# Side-chain swaps in a minibinder against RelE

The target is the bacterial mRNA interferase RelE.

Target sequence: MSYRINIEKTAVKKLKKLPQLEQKRIGKKLRELEQNPRPRDCKKLKGETNLYRIRSGNYRVIYSIQDAELIVLVIRVGHRSSIYE

Starting minibinder: DEEEELDRIEDLFIEFMFALRRKRRALRRGDRRRARRYRRLLFEIFRELVRKGLPSDLADNVEEGLRRVDPELYRYLKRFFREAVRRYRRRIQ

Folding the sequences together gives this model.
């Protein structure tokens, strides 16, 4: 069972601004979400949002899971001290 | 573990900032019931941030976001931002 990774436009913009090495590391983690959208190192965030967080070094990726559609939607990518709108 | 505690503070910060976004959206849509639920969530998360301590750079972001989205709640909570930063400083000593 495989999930499709969709990335919101604003998250794409932020991802492209990261150093290339971090882009590759995050890209690898996102491909792993295709097979397992709830890896051991993920955390479900509180609230009514169905949001999850994974880490890549000092960077954080915030995503939602739509199990019925088999979609992972990446909402935010950024440095741990500045990840928000 | 101190690293785990710092990770928890970061998670609470992220949860707070997303709750602000959700409240702002509810207000724009006129969904007062949902906006009240997010105010309660913001308060709950803020209490935990004060208890655990909040790094000054994150505190600035929380304060600015809260002031913009819920100025009434901000006026009530603003005196606690110093306490949150003080507790963080004690934690990292």
């Amino acid at each position: 069972m495989s999930y499709r990774i969709n990335i919101e436009k604003t998250a794409v913009k932020k991802l492209k601004k990261l150093p290339q090495l971090e882009q590759k590391r995050i890209g690898k983690k996102l491909r792993e979400l295709e097979q397992n959208p709830r890896p051991r190192d993920c955390k479900k965030l509180k609230g009514e949002t169905n949001l999850y967080r994974i880490r890549s070094g000092n960077y954080r990726v915030i995503y939602s899971i739509q199990d019925a559609e088999l979609i992972v939607l990446v909402i935010r990518v950024g440095h741990r001290s500045s990840i928000y709108e | 573990d101190e690293e785990e505690e710092l990770d928890r503070i970061e998670d609470l910060f992220i949860e707070f900032m997303f709750a602000l976004r959700r409240k702002r959206r509810a207000l724009r849509r006129g969904d007062r019931r949902r906006a009240r639920r997010y105010r309660r969530l913001l308060f709950e998360i803020f209490r935990e941030l004060v208890r655990k301590g909040l790094p000054s750079d994150l505190a600035d972001n929380v304060e600015e976001g809260l002031r913009r989205v819920d100025p009434e709640l901000y006026r009530y909570l603003k005196r606690f931002f110093r306490e949150a930063v003080r507790r963080y400083r004690r934690r990292i000593q």

Every structure and outcome here is a computed prediction, and none has been confirmed by experiment.

## Round 1

Q: What does M17H, in the binder's first helix, do to the starting design?

A: It ranks far better and becomes the parent, the design on which further swaps are made. The starting binder cannot be placed reliably on RelE, whereas this one docks with H17 against target Y84. Histidine's ring may suit the tyrosine better than flexible methionine does.

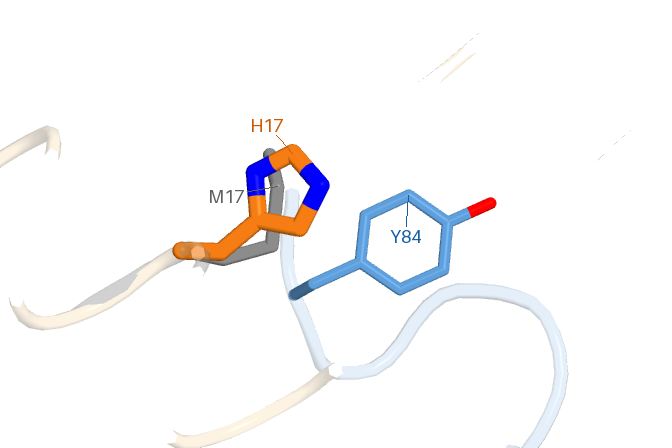
M17H beside target Y84, with the old side chain gray, the new one orange and target residues blue. Dashes in these pictures mark polar contacts in a single prediction; some don't hold up in repeat predictions, and the text doesn't count them.

## Round 2

Q: How does D11N fare in the same helix?

A: The design ranks worse, so D11 stays. The aspartate forms salt bridges with target K43 and R53, and with neutral asparagine the docking becomes uncertain. This parent seems to rely on that charge pairing.

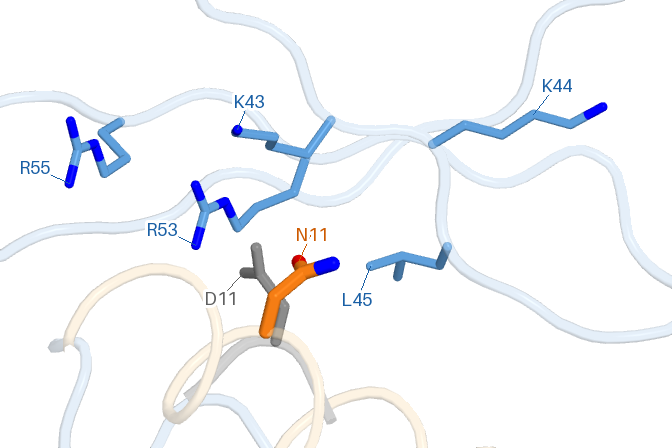
D11N near target K43, K44 and R53.

## Round 3

Q: What happens with D11E and R22Q, both in helix 1?

A: The modelled interaction gets much weaker, and neither is kept. No dependable binding position remains. Glutamate keeps the charge facing target K43 and R53 but lengthens its reach, while glutamine removes the charge paired with target E48. Either could be responsible.

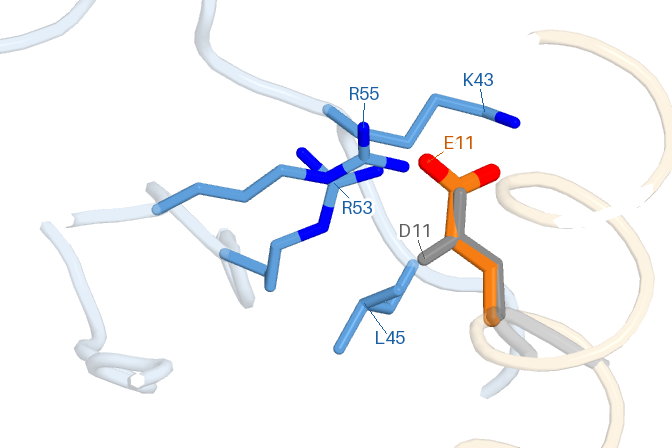
D11E, laid onto the parent's pose, near target K43 and R53.

## Round 4

Q: Suppose D11N comes with R21M, further along helix 1?

A: The pair ranks far worse and is dropped. In the parent, D11 pairs with target K43 and R53, while R21 hydrogen-bonds to the backbone of target Y84 and lies against the similarly charged target R76. Methionine would relieve that repulsion but cannot make the bond. The variant has no settled placement, and R21M's own effect is untested.

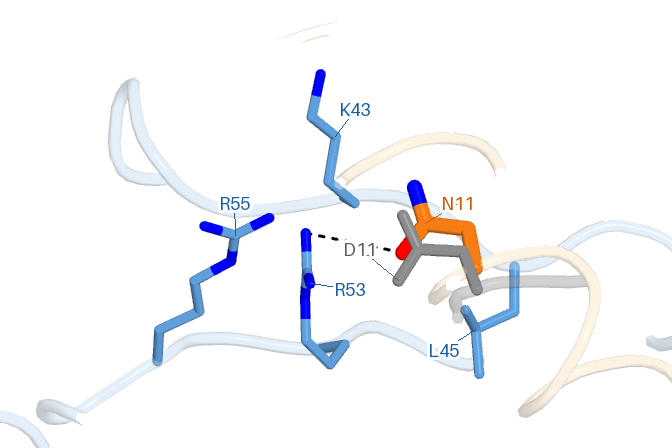
D11N among target K43, L45, R53 and R55.

## Round 5

Q: What comes of E10Q in helix 1?

A: The modelled interaction weakens, and the parent stands. E10 forms salt bridges with target R60 and R80. Glutamine still rests on R80 and bonds to its backbone, but apparently cannot make up for the charge. Binder F18 also loses touch with target R76.

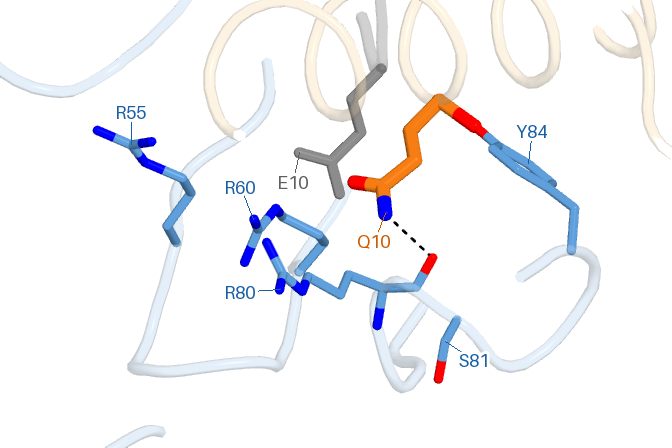
E10Q near target R60 and R80.

## Round 6

Q: How about D7A with E10T, a helical turn apart?

A: Together they rank far worse and are discarded. D7 pairs with target R55, and E10 with target R60 and R80. Without these acids the binder has no reliable position, plausibly because it no longer complements this arginine-rich patch.

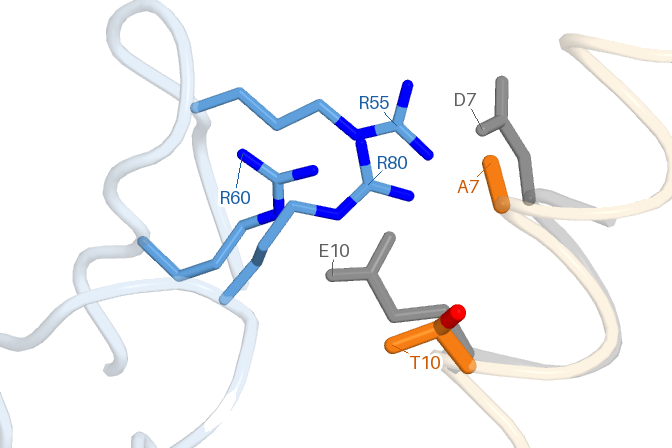
D7A and E10T, laid onto the parent's pose, near target R55, R60 and R80.

## Round 7

Q: What follows from F13A and E15S in helix 1?

A: The modelled interaction gets much stronger, and both carry forward. Alanine gives up F13's contact with target Y84. Serine loses E15's contact with target L45, but still touches target K46 and bonds to its backbone.

Nearby, binder D7 gains a salt bridge to target R60, and binder D11 and I14 meet target L45 and I62, respectively. Binder E10 stops lying against target R80, and D11 loses its bridge to target K43. Smaller side chains may let the helix settle differently, though neither swap can be credited alone.

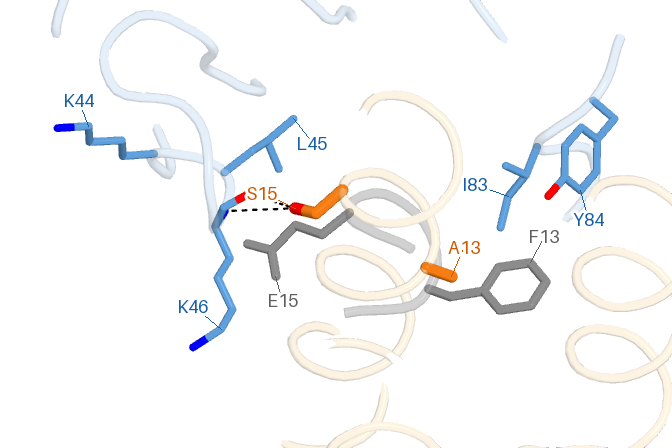
F13A and E15S with target L45, K46 and Y84.

## Round 8

Q: In helix 2, what is the effect of E44Q?

A: The ranking hardly moves, and E44 stays. Its packing and salt bridge with target K46 disappear, while binder R22 gains contact with target E48. The bridge appears dispensable here.

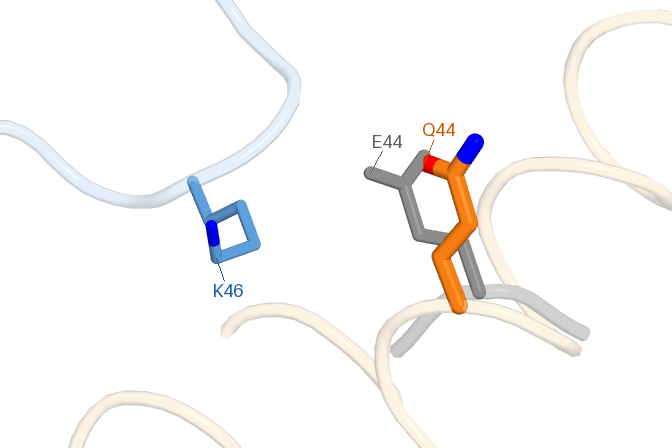
E44Q beside target K46.

## Round 9

Q: Where do F18M and L20F, in helix 1, leave the design?

A: It ranks far worse, so both are dropped. F18 sits on the strand residues L51, I62 and I75 of the target; methionine trades I75 for R76. Binder R21 gains contacts with target R76 and E85, while binder D7 loses its bridge to target R60. Position 20 has no lasting target contact either way. Losing the ring from a hydrophobic patch is a plausible cause, but L20F could also disturb the binder itself.

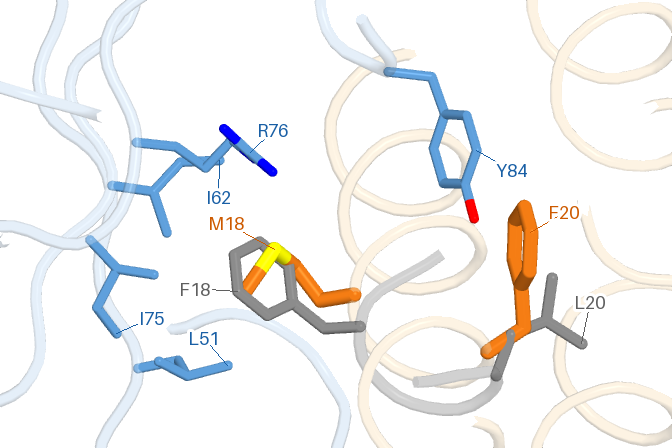
F18M and L20F with target L51, I62, I75 and R76.

## Round 10

Q: What does L66K do in helix 3?

A: It greatly weakens the modelled interaction and is not kept. Neither side chain steadily touches RelE. Binder N61 loses its bond to the backbone of target S81, and binder R37 meets target E48. These shifts explain little; lysine may upset the binder's own packing.

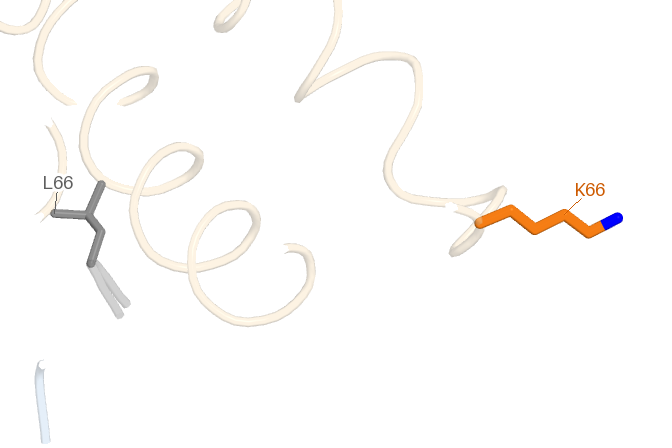
L66K, with the old binder laid onto the new pose and no target residue close enough to draw.

## Round 11

Q: How does the design respond to Y38F in helix 2?

A: It ranks about the same, and the parent is retained. Tyrosine only grazes target E48 and phenylalanine makes no persistent contact, so the hydroxyl probably contributes little.

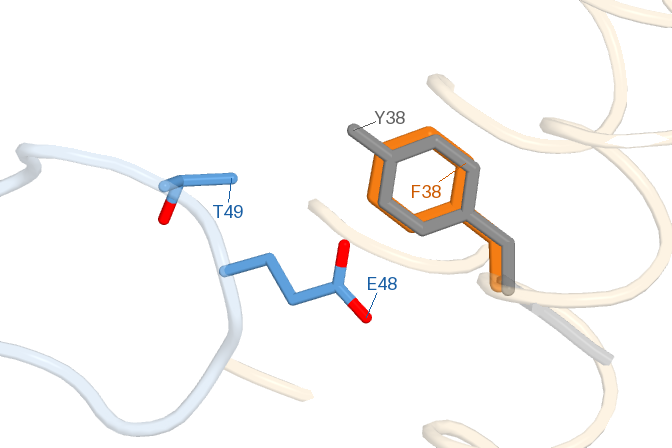
Y38F near target E48 and T49.

## Round 12

Q: What if helix 1 takes I14D?

A: The modelled interaction becomes far weaker, so I14 remains. Isoleucine rests on target I62. Aspartate keeps that contact, touches target I83 and forms salt bridges with target R60 and R76, but among other shifts binder F18 leaves I62. Burying a charge beside hydrophobic residues likely costs more than the bridges return.

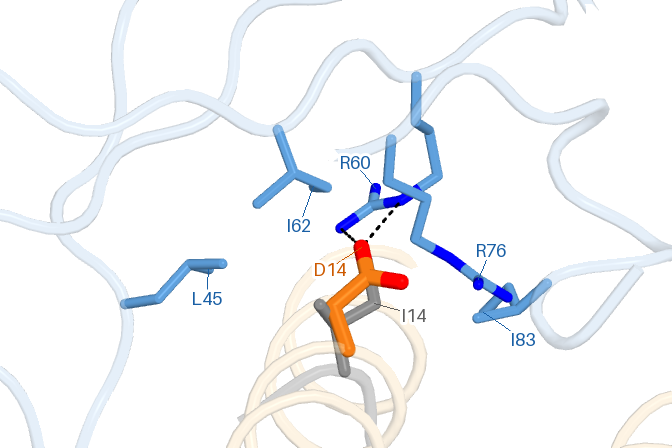
I14D among target R60, I62, R76 and I83.

## Round 13

Q: How does E10Q fare in the current parent?

A: It ranks worse and is set aside. Glutamine touches target R80 but loses the salt bridge. As in round 5, the negative charge seems to be what matters.

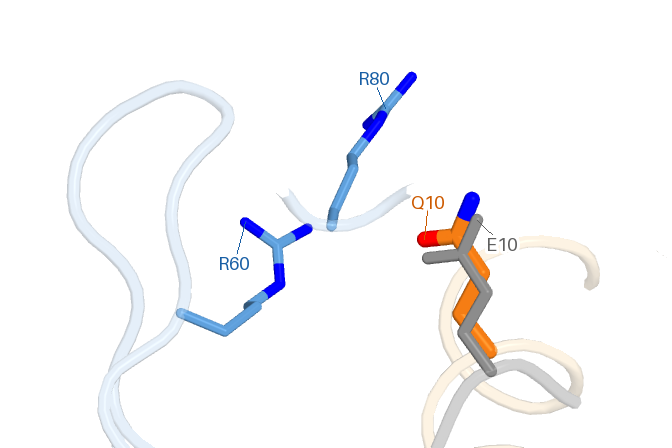
E10Q beside target R60 and R80.

## Round 14

Q: What results from E10A with A13E, which moves an acid along helix 1?

A: The variant ranks far worse and is dropped. Alanine cannot pair with target R80, the new glutamate occupies a position that had no stable target contact, and the docking turns uncertain. The lost bridge fits earlier rounds, though A13E may add harm of its own.

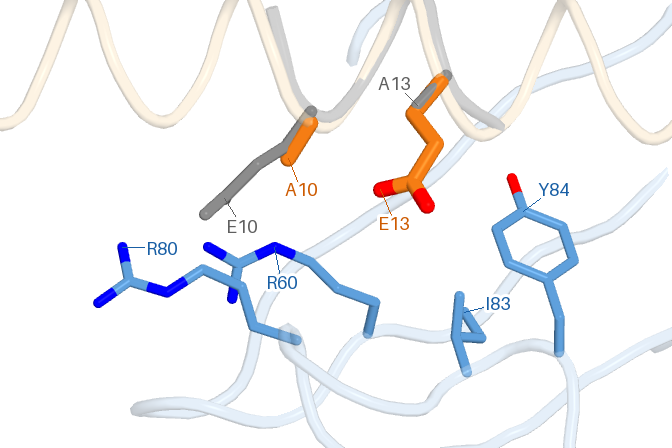
E10A and A13E with target R60, R80, I83 and Y84.

## Round 15

Q: And N61H, in helix 3?

A: The modelled interaction is essentially unchanged, and N61 stays. Both side chains bond to the backbone of target S81 and lean on target Y84, so they appear to do the same job.

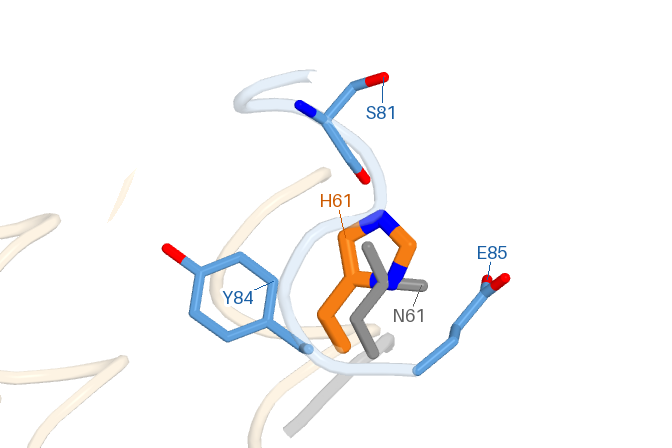
N61H near target S81 and Y84.

## Round 16

Q: What does D11N do in the current parent?

A: It ranks better and becomes the new parent. D11 touches target L45 and pairs with target R53; asparagine instead lies against target K43 and bonds to the backbone of target K44. Binder E4 now pairs with K43 and binder E10 with R53. Binder D7 gains packing on target R55 but loses its bridge to target R60, and binder I14 leaves target I62.

The same swap ranks worse in round 2, and only F13A and E15S separate the two parents. They may seat the helix so that other acids can take over from D11.

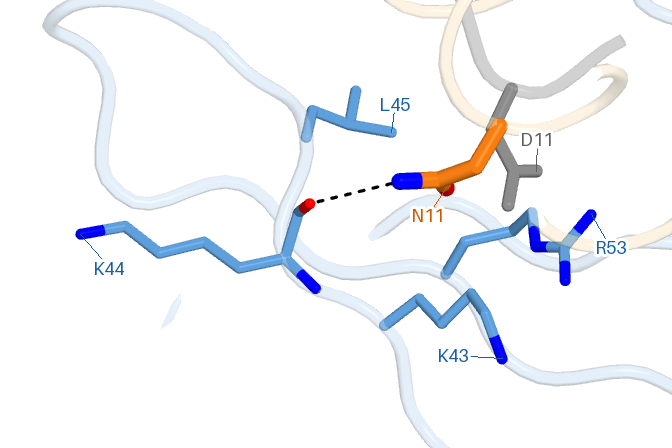
D11N with target K43, K44, L45 and R53.

## Round 17

Q: What happens with N11Q in helix 1 and E48Q in helix 2?

A: The modelled interaction gets much weaker, and both are discarded. Q11 keeps the backbone bond to target K44 but no longer rests on target K43, and binder D7 loses its packing on target R55. Binder Q48 only brushes target K46, where glutamate makes a salt bridge. Extra length, lost charge or both could be the cause.

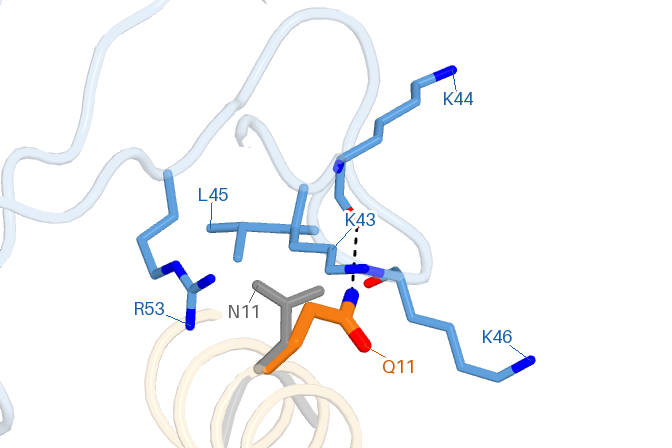
N11Q near target K43, K44 and K46.

## What RelE wants from a binder

The best design comes from round 16. It carries D11N, F13A, E15S and M17H, ranks far better than the start and has a confidently predicted interface.

Final sequence: DEEEELDRIENLAISFHFALRRKRRALRRGDRRRARRYRRLLFEIFRELVRKGLPSDLADNVEEGLRRVDPELYRYLKRFFREAVRRYRRRIQ

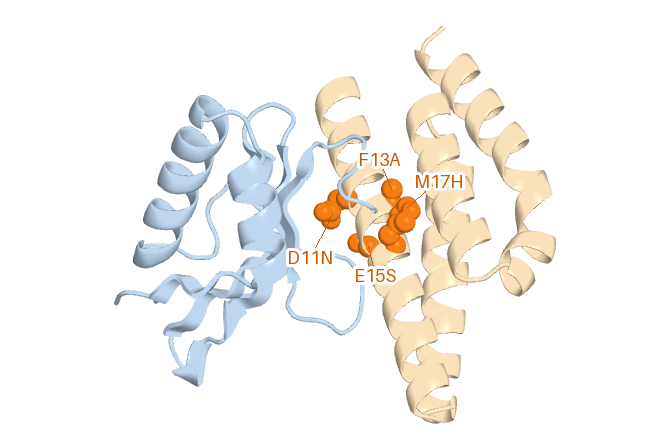
The final complex, with RelE pale blue, the binder pale orange and side chains that differ from the start as orange spheres.

The predictions favor a first helix that presents acids to RelE's basic surface: binder E4 to target K43, D7 to target K43, R53 and R55, and E10 to target R53, R60 and R80. Further along, they favor hydrophobic side chains, with I14 against target L45 and I83, and F18 against target L45, L51 and I62.

Around target Y84, the favored arrangement has histidine at binder position 17, a backbone hydrogen bond from R21, and asparagine or histidine at 61. Small residues at 13 and 15 are favored as a pair, and asparagine outranks aspartate at 11 only once they are present. Helix 2 offers E44 and E48 to target K46, although E44 can be neutralized with little effect.

The predictions argue against neutralizing binder E10, or putting aspartate at 14 or lysine at 66. Replacing binder D7, F18, R21, R22 or E48, or lengthening residue 11, also looks risky, though that evidence comes only from paired swaps.